User: How does a binder cover a site where hydrophobic side chains lie among charged and polar groups that are costly to strip of water? The target is a Suppressor of fused domain protein from the Terrabacteria group.

Target sequence: MSYEEFVEKAEKDEEWAPGWEAIDEVFDHLYPNQQPKHFATNMTARAMFGGNEYLDGYSIYTSANGYQHIVTYGMTNLYFEKDKYGQEWNRWGYEMTMKLPVEDVQDCMWALDVLSNMARYTYTTNRFFEPYQLIGNKGQPIKLHTDTAITALLTIADTEAHGVDTVYGRTDFIQLVGITQPEYEMLSNNVPRIKEFVEKLRKKYPNLETDLNRTESIVF

Starting minibinder, 67 residues: MSRFRQARREEEEILEEAREVLRRAYEENGGYLRMEGDRPVLSPELEEEYRRLEEKYEEWFRRYFRR

Here is the predicted structure of the unmutated complex.
């Protein structure tokens, strides 16, 4: 769509959210005829840490393969922003995802906080994520107040949600995958083997679901 | 004023009320704010007020953002 068509459409439709609709198009294709559960970013977190340059919200889709698929809204331009037209990347260039093998959406709420913290990190430091990167948590569980062996994150291109072109630029999807501390330490000492590790993990978790009950580490 | 700018203005108003509740909780506790995750632990009166703000925030989200 041309710049003039873009401006004209926004003038005619105050509710047009081209970046948001692009995300929904990807996930509606993955999960046809499903109404996801929507959540706003936590009010307390926005009140305490800032309100206008973080995530707007999340959608949670239920996969027939036995997991909840979470996607963020707010790492990319969502609404009409005239001066953001026609870039290579839509703002940070991606939204974040996670996949949790849980039946109850309420068991996903901790992960929304993790995603909010990752967004805050990027917005405050200007450091964004790419596939096959490691994010430590100082050996602490990624779910607060639990004893899960999952203490760190690994990034990958989402195994199912492919990138989409928008009027602002490309929007990709970066999946965060929970890993154990021994895995984090091993991979930190041998970054070239991260792809090999991912392939081994996919044998047990084909879509790289983060299972807080996982206690065994894949080590080389 | 675009719908987006209106939405952010209304959000800011809600967040300022939330900050005021948090400030009052800080004072009630003698100079600290107890948290359980990202949720403050509040006295009964402040809890009722904060819960209304959380409901108002969720309603704001639904009104301006498609789902």
């Amino acid at each position: 769509m041309s710049y003039e068509e873009f401006v004209e459409k926004a003038e005619k439709d105050e509710e047009w959210a081209p970046g948001w609709e692009a995300i929904d198009e990807v996930f509606d294709h993955l999960y046809p005829n499903q109404q996801p559960k929507h959540f706003a970013t936590n009010m307390t977190a926005r009140a305490m840490f800032g309100g206008n340059e973080y995530l707007d919200g999340y959608s949670i889709y239920t996969s027939a393969n036995g997991y909840q698929h979470i996607v963020t809204y707010g790492m990319t331009n969502l609404y009409f922003e005239k001066d953001k037209y026609g870039q290579e990347w839509n703002r940070w260039g991606y939204e974040m995802t996670m996949k949790l093998p849980v039946e109850d959406v309420q068991d996903c709420m901790w992960a929304l906080d993790v995603l909010s913290n990752m967004a805050r990190y990027t917005y405050t430091t200007n450091r964004f994520f790419e596939p096959y990167q490691l994010i430590g948590n100082k050996g602490q569980p990624i779910k607060l107040h639990t004893d899960t062996a999952i203490t760190a994150l690994l990034t990958i291109a989402d195994t199912e949600a492919h990138g989409v072109d928008t009027v602002y630029g490309r929007t990709d999807f970066i999946q965060l995958v929970g890993i154990t501390q021994p895995e984090y330490e091993m991979l930190s000492n041998n970054v070239p083997r991260i792809k090999e590790f991912v392939e081994k993990l996919r044998k047990k978790y084909p879509n790289l679901e983060t299972d807080l009950n996982r206690t065994e580490s894949i080590v080389f | 004023m675009s719908r987006f700018r209106q939405a952010r203005r209304e959000e800011e108003e809600i967040l300022e009320e939330a900050r005021e509740v948090l400030r009052r909780a800080y004072e009630e506790n003698g100079g600290y704010l107890r948290m359980e995750g990202d949720r403050p632990v509040l006295s009964p009166e402040l809890e009722e007020e904060y819960r209304r703000l959380e409901e108002k925030y969720e309603e704001w989200f639904r009104r301006y953002f498609r789902r």

Model: It needs to fit the nonpolar surfaces while giving the polar groups partners. This binder lays two helices, joined by a loop, against the target's helical stretch from Met43 to Met48 and the strand from His38 to Ala40. All structures and binding effects discussed here are computed rather than measured. Each design is compared with its parent, the best design so far.

User: What happens with Y57E and R67K?

Model: This design is a poorer predicted binder, so the parent stays. In the parent, Tyr57 of helix 2 rests on target Ala40 and Met43, while the terminal Arg67 grazes target Gln35. The variant cannot be placed reliably. Glutamate probably suits that nonpolar patch less than a ring does, but its effect cannot be separated from the lysine's.

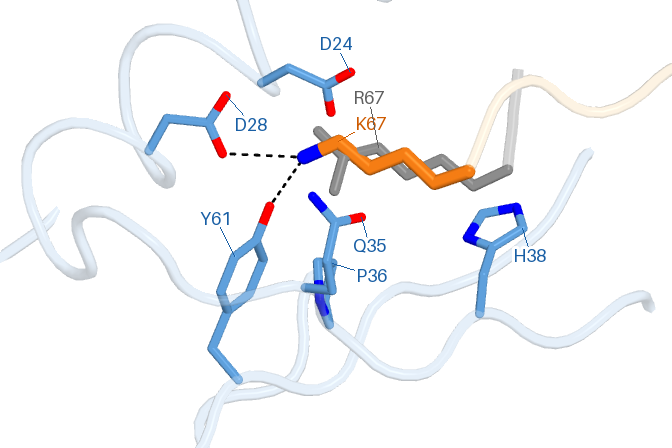
R67K is shown with the old side chain gray, the new one orange, and target residues including Asp24, Asp28 and Gln35 blue. Each close-up shows one of several predicted models, with close polar atoms joined by dashes; the text goes by what most predictions agree on, which may be fewer bonds.

User: What about L15Y with Y50I?

Model: Predicted binding is much weaker, and neither mutation is kept. The binder's Leu15, in helix 1, lies against target Arg46 and Ala47. Its Tyr50, in helix 2, contacts target Met43 and hydrogen-bonds to Thr44. Isoleucine cannot make that bond, and tyrosine may crowd position 15, though there is no dependable model of the new complex to check.

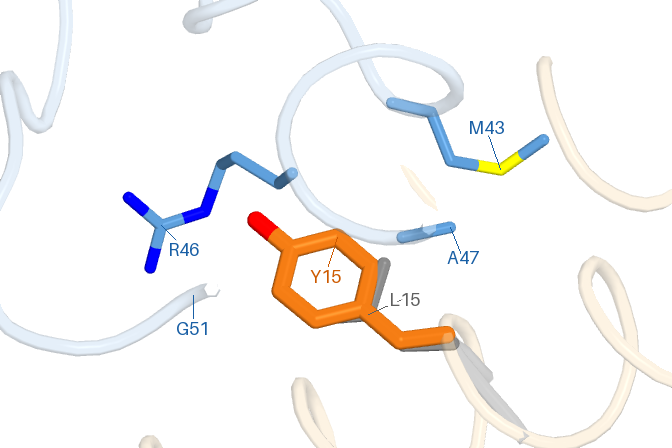
L15Y is overlaid on the parent's pose beside target Met43, Arg46 and Ala47.

User: And M35Y with Y57G?

Model: It scores far below the parent and is dropped. The binder's loop residue Met35 only brushes target Thr44 and Met48, and the variant's position is uncertain. Glycine removes the ring covering target Ala40 and Met43 and tends to destabilize helices, so it is a plausible cause, though Tyr35 may contribute.

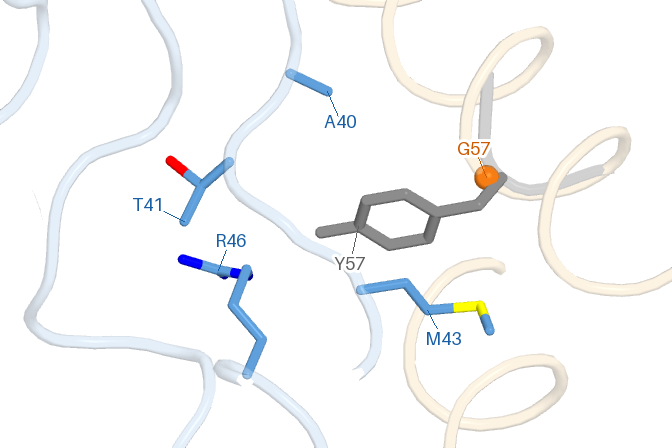
Y57G is superimposed on the parent's pose near target Ala40, Thr41, Met43 and Arg46.

User: What does D38N do?

Model: It comes out far ahead in the prediction and becomes the parent. Asp38, in the binder's connecting loop, sits close to target Asp113, negative charge against negative charge. Asparagine is about the same size but neutral, and it hydrogen-bonds to target Asn117. Trading repulsion for a polar partner probably explains the gain. Binder Arg67 also gains contact with target Asp24.

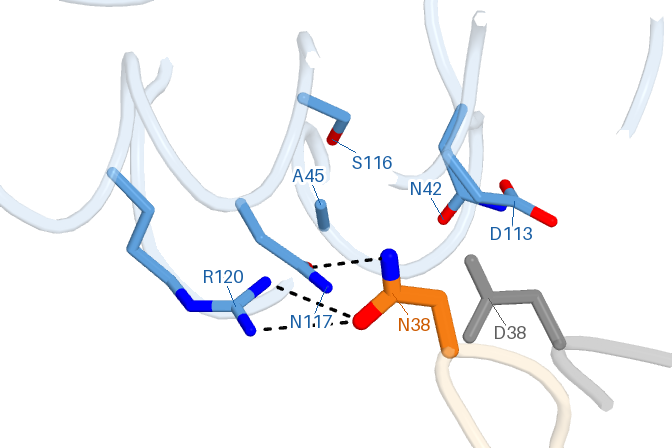
D38N is shown with target residues including Asp113, Ser116, Asn117 and Arg120.

User: How do M35Q and Y50F fare?

Model: The pair underperforms badly in silico and is discarded. In the parent, Met35 skims target Thr44, while Tyr50 hydrogen-bonds to it and leans on target Met43. Phenylalanine keeps the ring without the hydroxyl. That suggests the bond matters, but the second mutation and the lack of a trustworthy pose leave doubt.

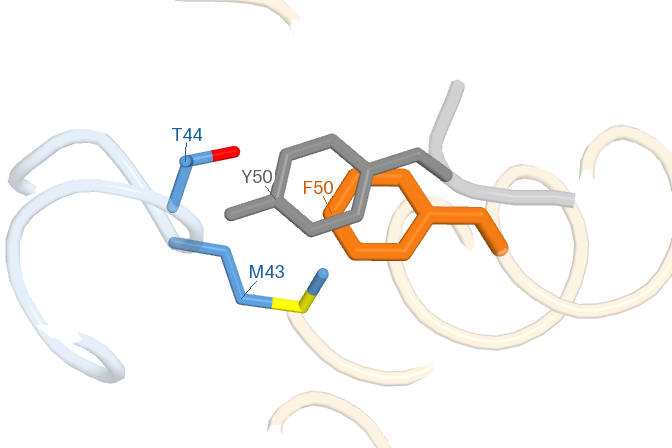
Y50F is shown beside target Met43 and Thr44.

User: What about F4W with R5E?

Model: Predicted binding is stronger, and both mutations carry forward. Near the start of helix 1, binder Phe4 contacts target Tyr79. Tryptophan keeps that contact, reaches target Glu15 and Ala17, and hydrogen-bonds to the backbone of Trp16. Its larger ring and NH donor are the likelier source of the gain, since neither residue at position 5 steadily meets the target, though a charge effect remains possible. Binder Phe61 and Arg67 lose contact with target Gly57 and Pro36, respectively.

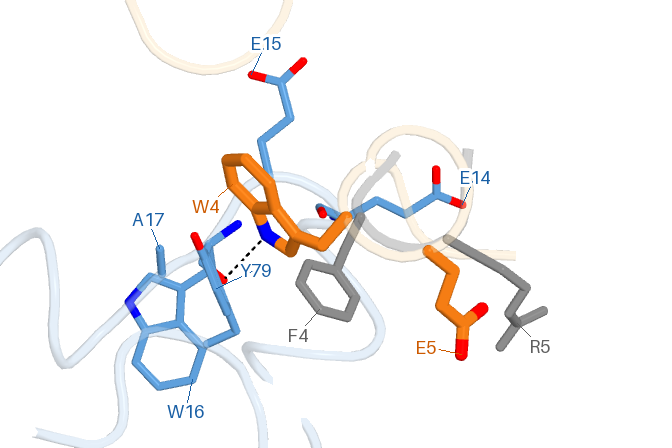
F4W and R5E are shown with target Glu14, Glu15, Trp16, Ala17 and Tyr79.

User: And N38L with Y50S?

Model: This is a much poorer predicted binder, so the parent stands. Binder Leu38 loses the hydrogen bond to target Asn117 and sits only loosely among its neighbors. Binder Ser50 hardly reaches target Met43 and no longer bonds to Thr44, suggesting that a hydroxyl on so short a side chain is no substitute. Either loss could account for the drop.

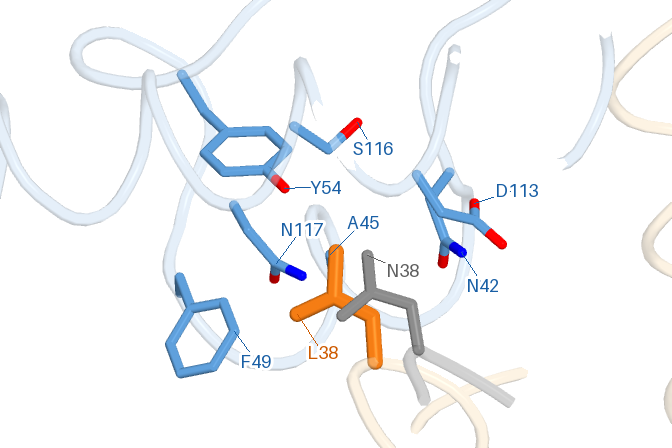
N38L is shown among target residues including Asn42, Phe49, Asp113 and Asn117.

User: What does L15V do?

Model: It scores below the parent and is not kept. Like leucine, binder Val15 contacts target Arg46 and Ala47, and binder Tyr57 even gains a hydrogen bond to the backbone of target Thr41. The contacts do not explain the decline, though valine's shorter reach or lower helix propensity might.

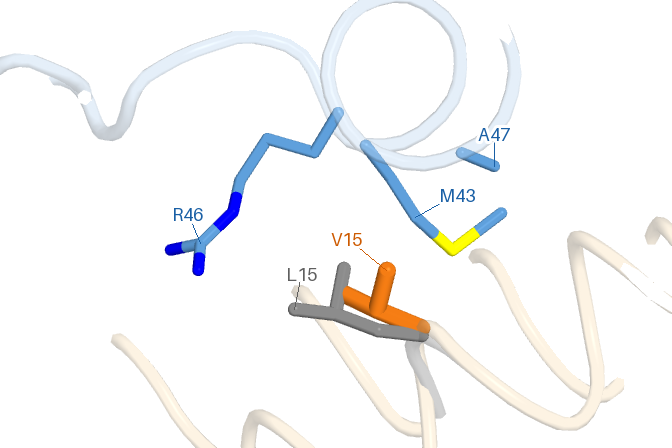
L15V is shown against target Met43, Arg46 and Ala47.

User: How about I14L?

Model: Predicted binding is essentially unchanged, so the parent stays. Ile14 in the binder's first helix just grazes target Met43, and leucine makes no consistent contact. This position seems peripheral enough to tolerate a similar side chain.

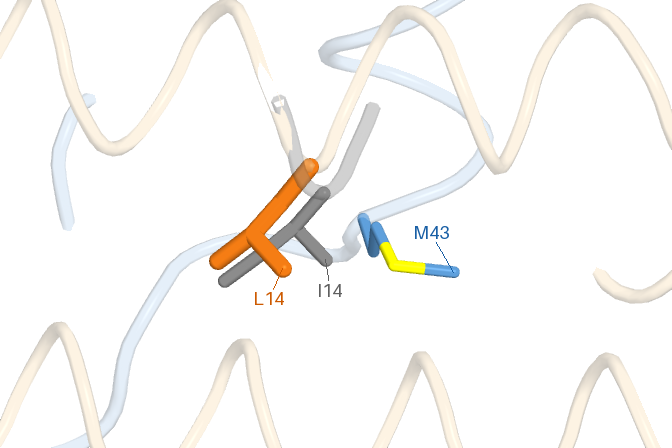
I14L is shown near target Met43.

User: What happens with A18Y?

Model: It comes out behind in the prediction and is set aside. Binder Ala18, in helix 1, sits against target Met43. Tyrosine extends to target Thr44 and Ala47 and hydrogen-bonds to Thr44, but binder Tyr50 loses its own bond to that residue. The added bulk appears to displace a useful interaction.

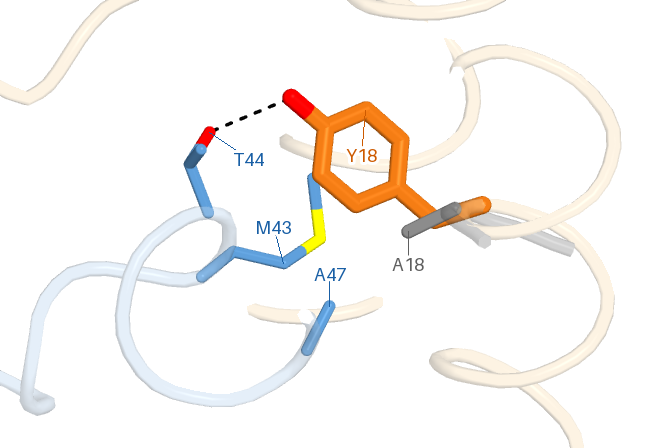
A18Y is shown with target Met43, Thr44 and Ala47.

User: And F65V?

Model: Predicted binding is far weaker, so phenylalanine stays. From the binder's tail, Phe65 spans target Trp20 and Tyr79, whereas valine reaches only Trp20. Binder Trp4 also loses its contact with target Ala17 and its bond to the Trp16 backbone. Since Trp4 and Phe65 both meet Tyr79, the rings may support one another as an aromatic cluster.

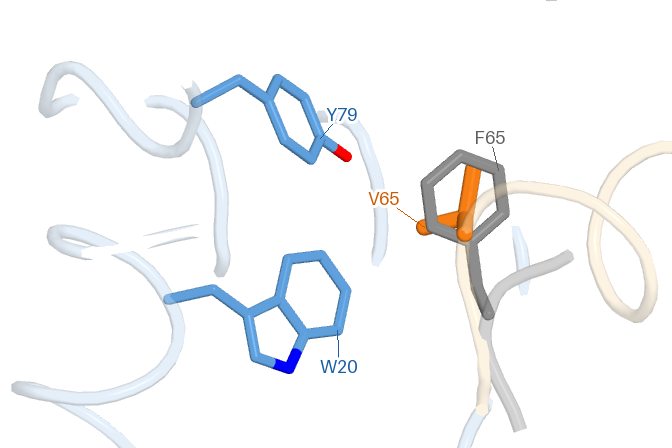
F65V is shown beside target Trp20 and Tyr79.

User: What does E36R do?

Model: It underperforms the parent in silico and is dropped. Glu36 in the binder's loop hydrogen-bonds to target His145, which arginine only brushes. A carboxylate can accept a hydrogen bond from histidine while arginine's charged group cannot, which probably explains the loss.

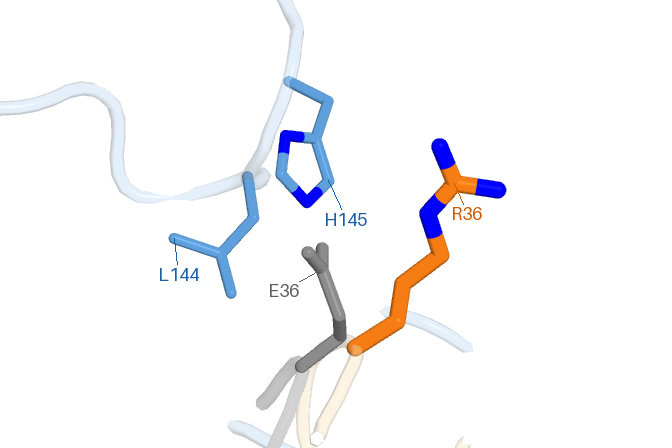
E36R is shown near target Leu144 and His145.

User: What about E36D with E45D?

Model: This design is a better predicted binder and becomes the parent. Binder Asp36 keeps the hydrogen bond to target His145, while position 45, in helix 2, has no stable target contact before or after. The shorter acid at 36 may cost less flexibility to hold in place, but the contacts show no clear cause, and neither mutation is tested alone.

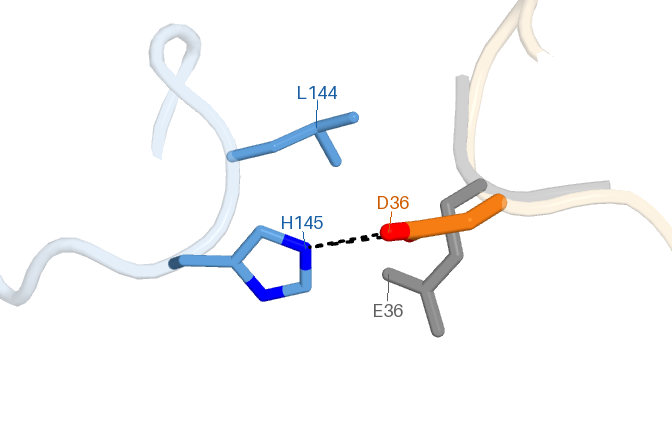
E36D is shown near target Leu144 and His145.

User: How do W4F and N38D fare?

Model: They score far below the parent, which is retained. Both restore starting residues. Binder Phe4 keeps target Tyr79 but gives up Glu15, Ala17 and the Trp16 backbone bond. Binder Asp38 loses target Asn117 and again faces the like charge of Asp113. This agrees with the earlier gains, without showing each mutation's share.

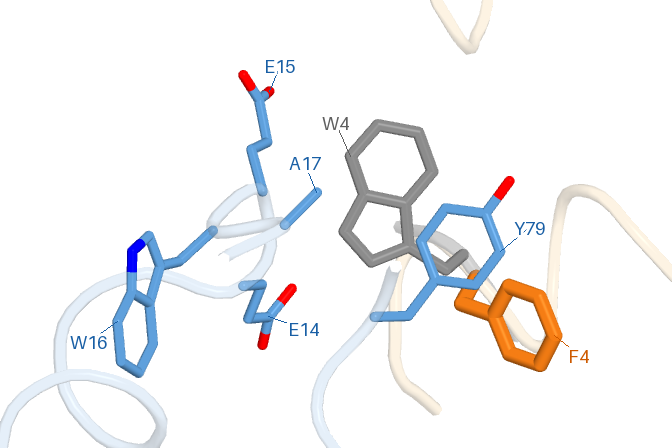
W4F is shown with target Glu14, Glu15, Trp16, Ala17 and Tyr79.

User: And P40L with Y50F?

Model: The design falls far behind in the prediction and is discarded. Pro40 in the binder's loop rests on target Thr44, which leucine scarcely meets. Binder Phe50 lies against target Met43 and Thr44 but cannot form tyrosine's hydrogen bond. The missing hydroxyl is again a suspect, although losing proline could also loosen the loop.

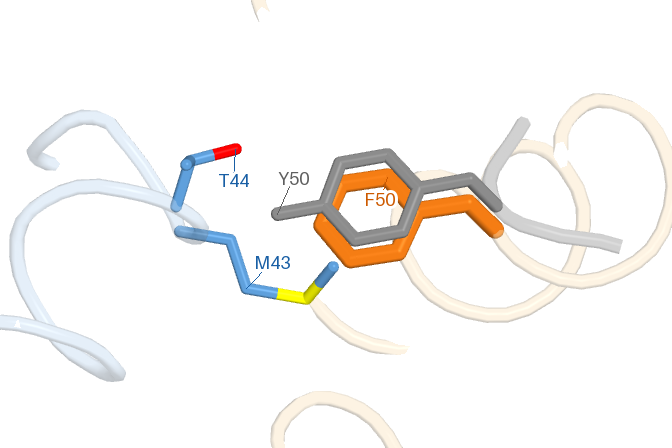
Y50F is shown against target Met43 and Thr44.

User: What does R3K do?

Model: It scores about level with the parent, so arginine stays. Binder Arg3, in helix 1, lies along target Glu15 and forms a salt bridge with it. Lysine keeps the contact and the positive charge without the bridge, suggesting that the bridge itself adds little.

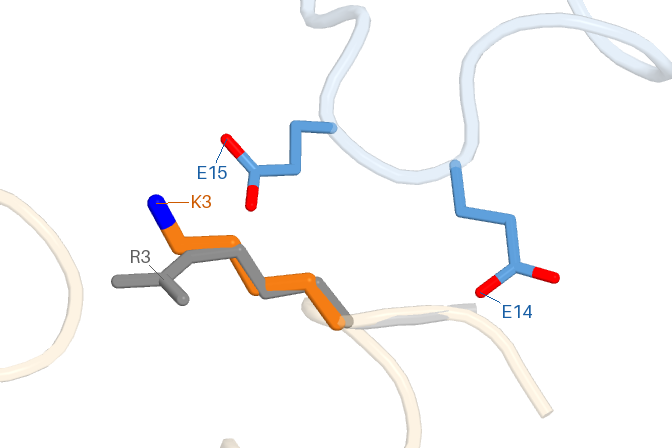
R3K is shown beside target Glu14 and Glu15.

User: What about S2D with Y57T?

Model: Predicted binding is much weaker, and the parent stands. Binder position 2 only skims target Glu14 as either residue. Binder Thr57 makes glancing contact with target Ala40 and Met43, where tyrosine sits snugly. New contacts appear elsewhere, but binder Trp4 loses its bond to target Trp16, and binder Arg8 its salt bridge to target Asp56. Removing the ring may shift the interface, though Asp2 could contribute.

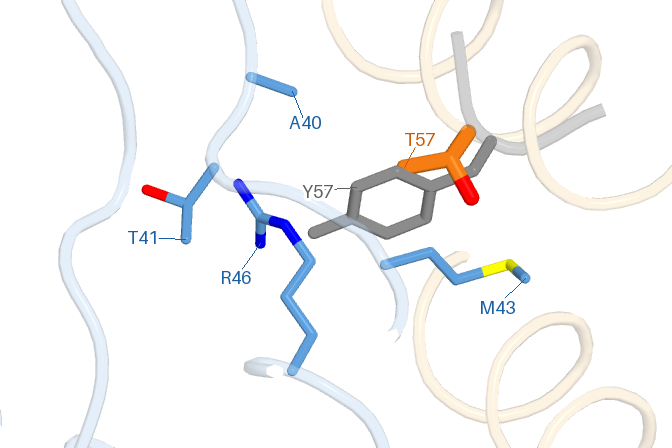
Y57T is shown with target Ala40, Thr41, Met43 and Arg46.

User: Which design is best overall?

Model: The one carrying F4W, R5E, E36D, D38N and E45D. It is a far better predicted binder than the starting design, with a confidently modelled interface.

Its sequence is: MSRWEQARREEEEILEEAREVLRRAYEENGGYLRMDGNRPVLSPDLEEEYRRLEEKYEEWFRRYFRR

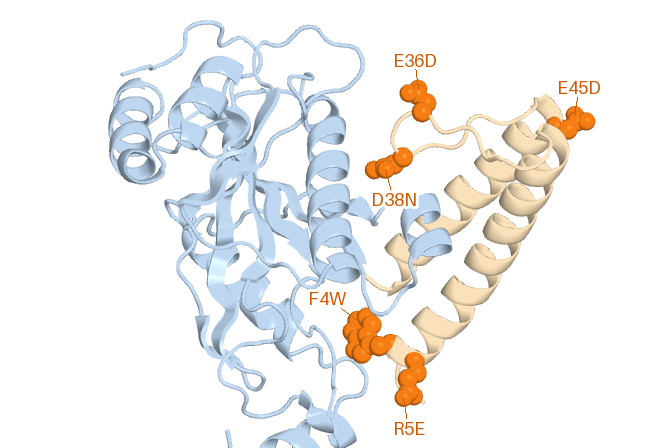
The whole final complex shows the target in pale blue, the binder in pale orange, and side chains that differ from the start as orange spheres.

User: What does this target want from a binder?

Model: The predictions favor aromatic cover of its nonpolar patches. Binder Tyr50 and Tyr57 flank target Met43, with the Tyr50 hydroxyl reaching Thr44, while binder Phe61 covers the nearby strand. Every design replacing either tyrosine falls behind, though always with a second mutation. Binder Trp4 and Phe65 meet around target Tyr79, and leucine at 15 and a small alanine at 18 suit the helix 1 face.

In the binder's loop, they favor a neutral amide at 38 for target Asn117 and an acid at 36 for target His145. Binder positions 3 and 14 tolerate conservative swaps. The changes to avoid, by these predictions, are placing negative charge beside target Asp113, putting arginine at 36, shrinking the interface rings, and adding bulk that breaks an existing hydrogen bond.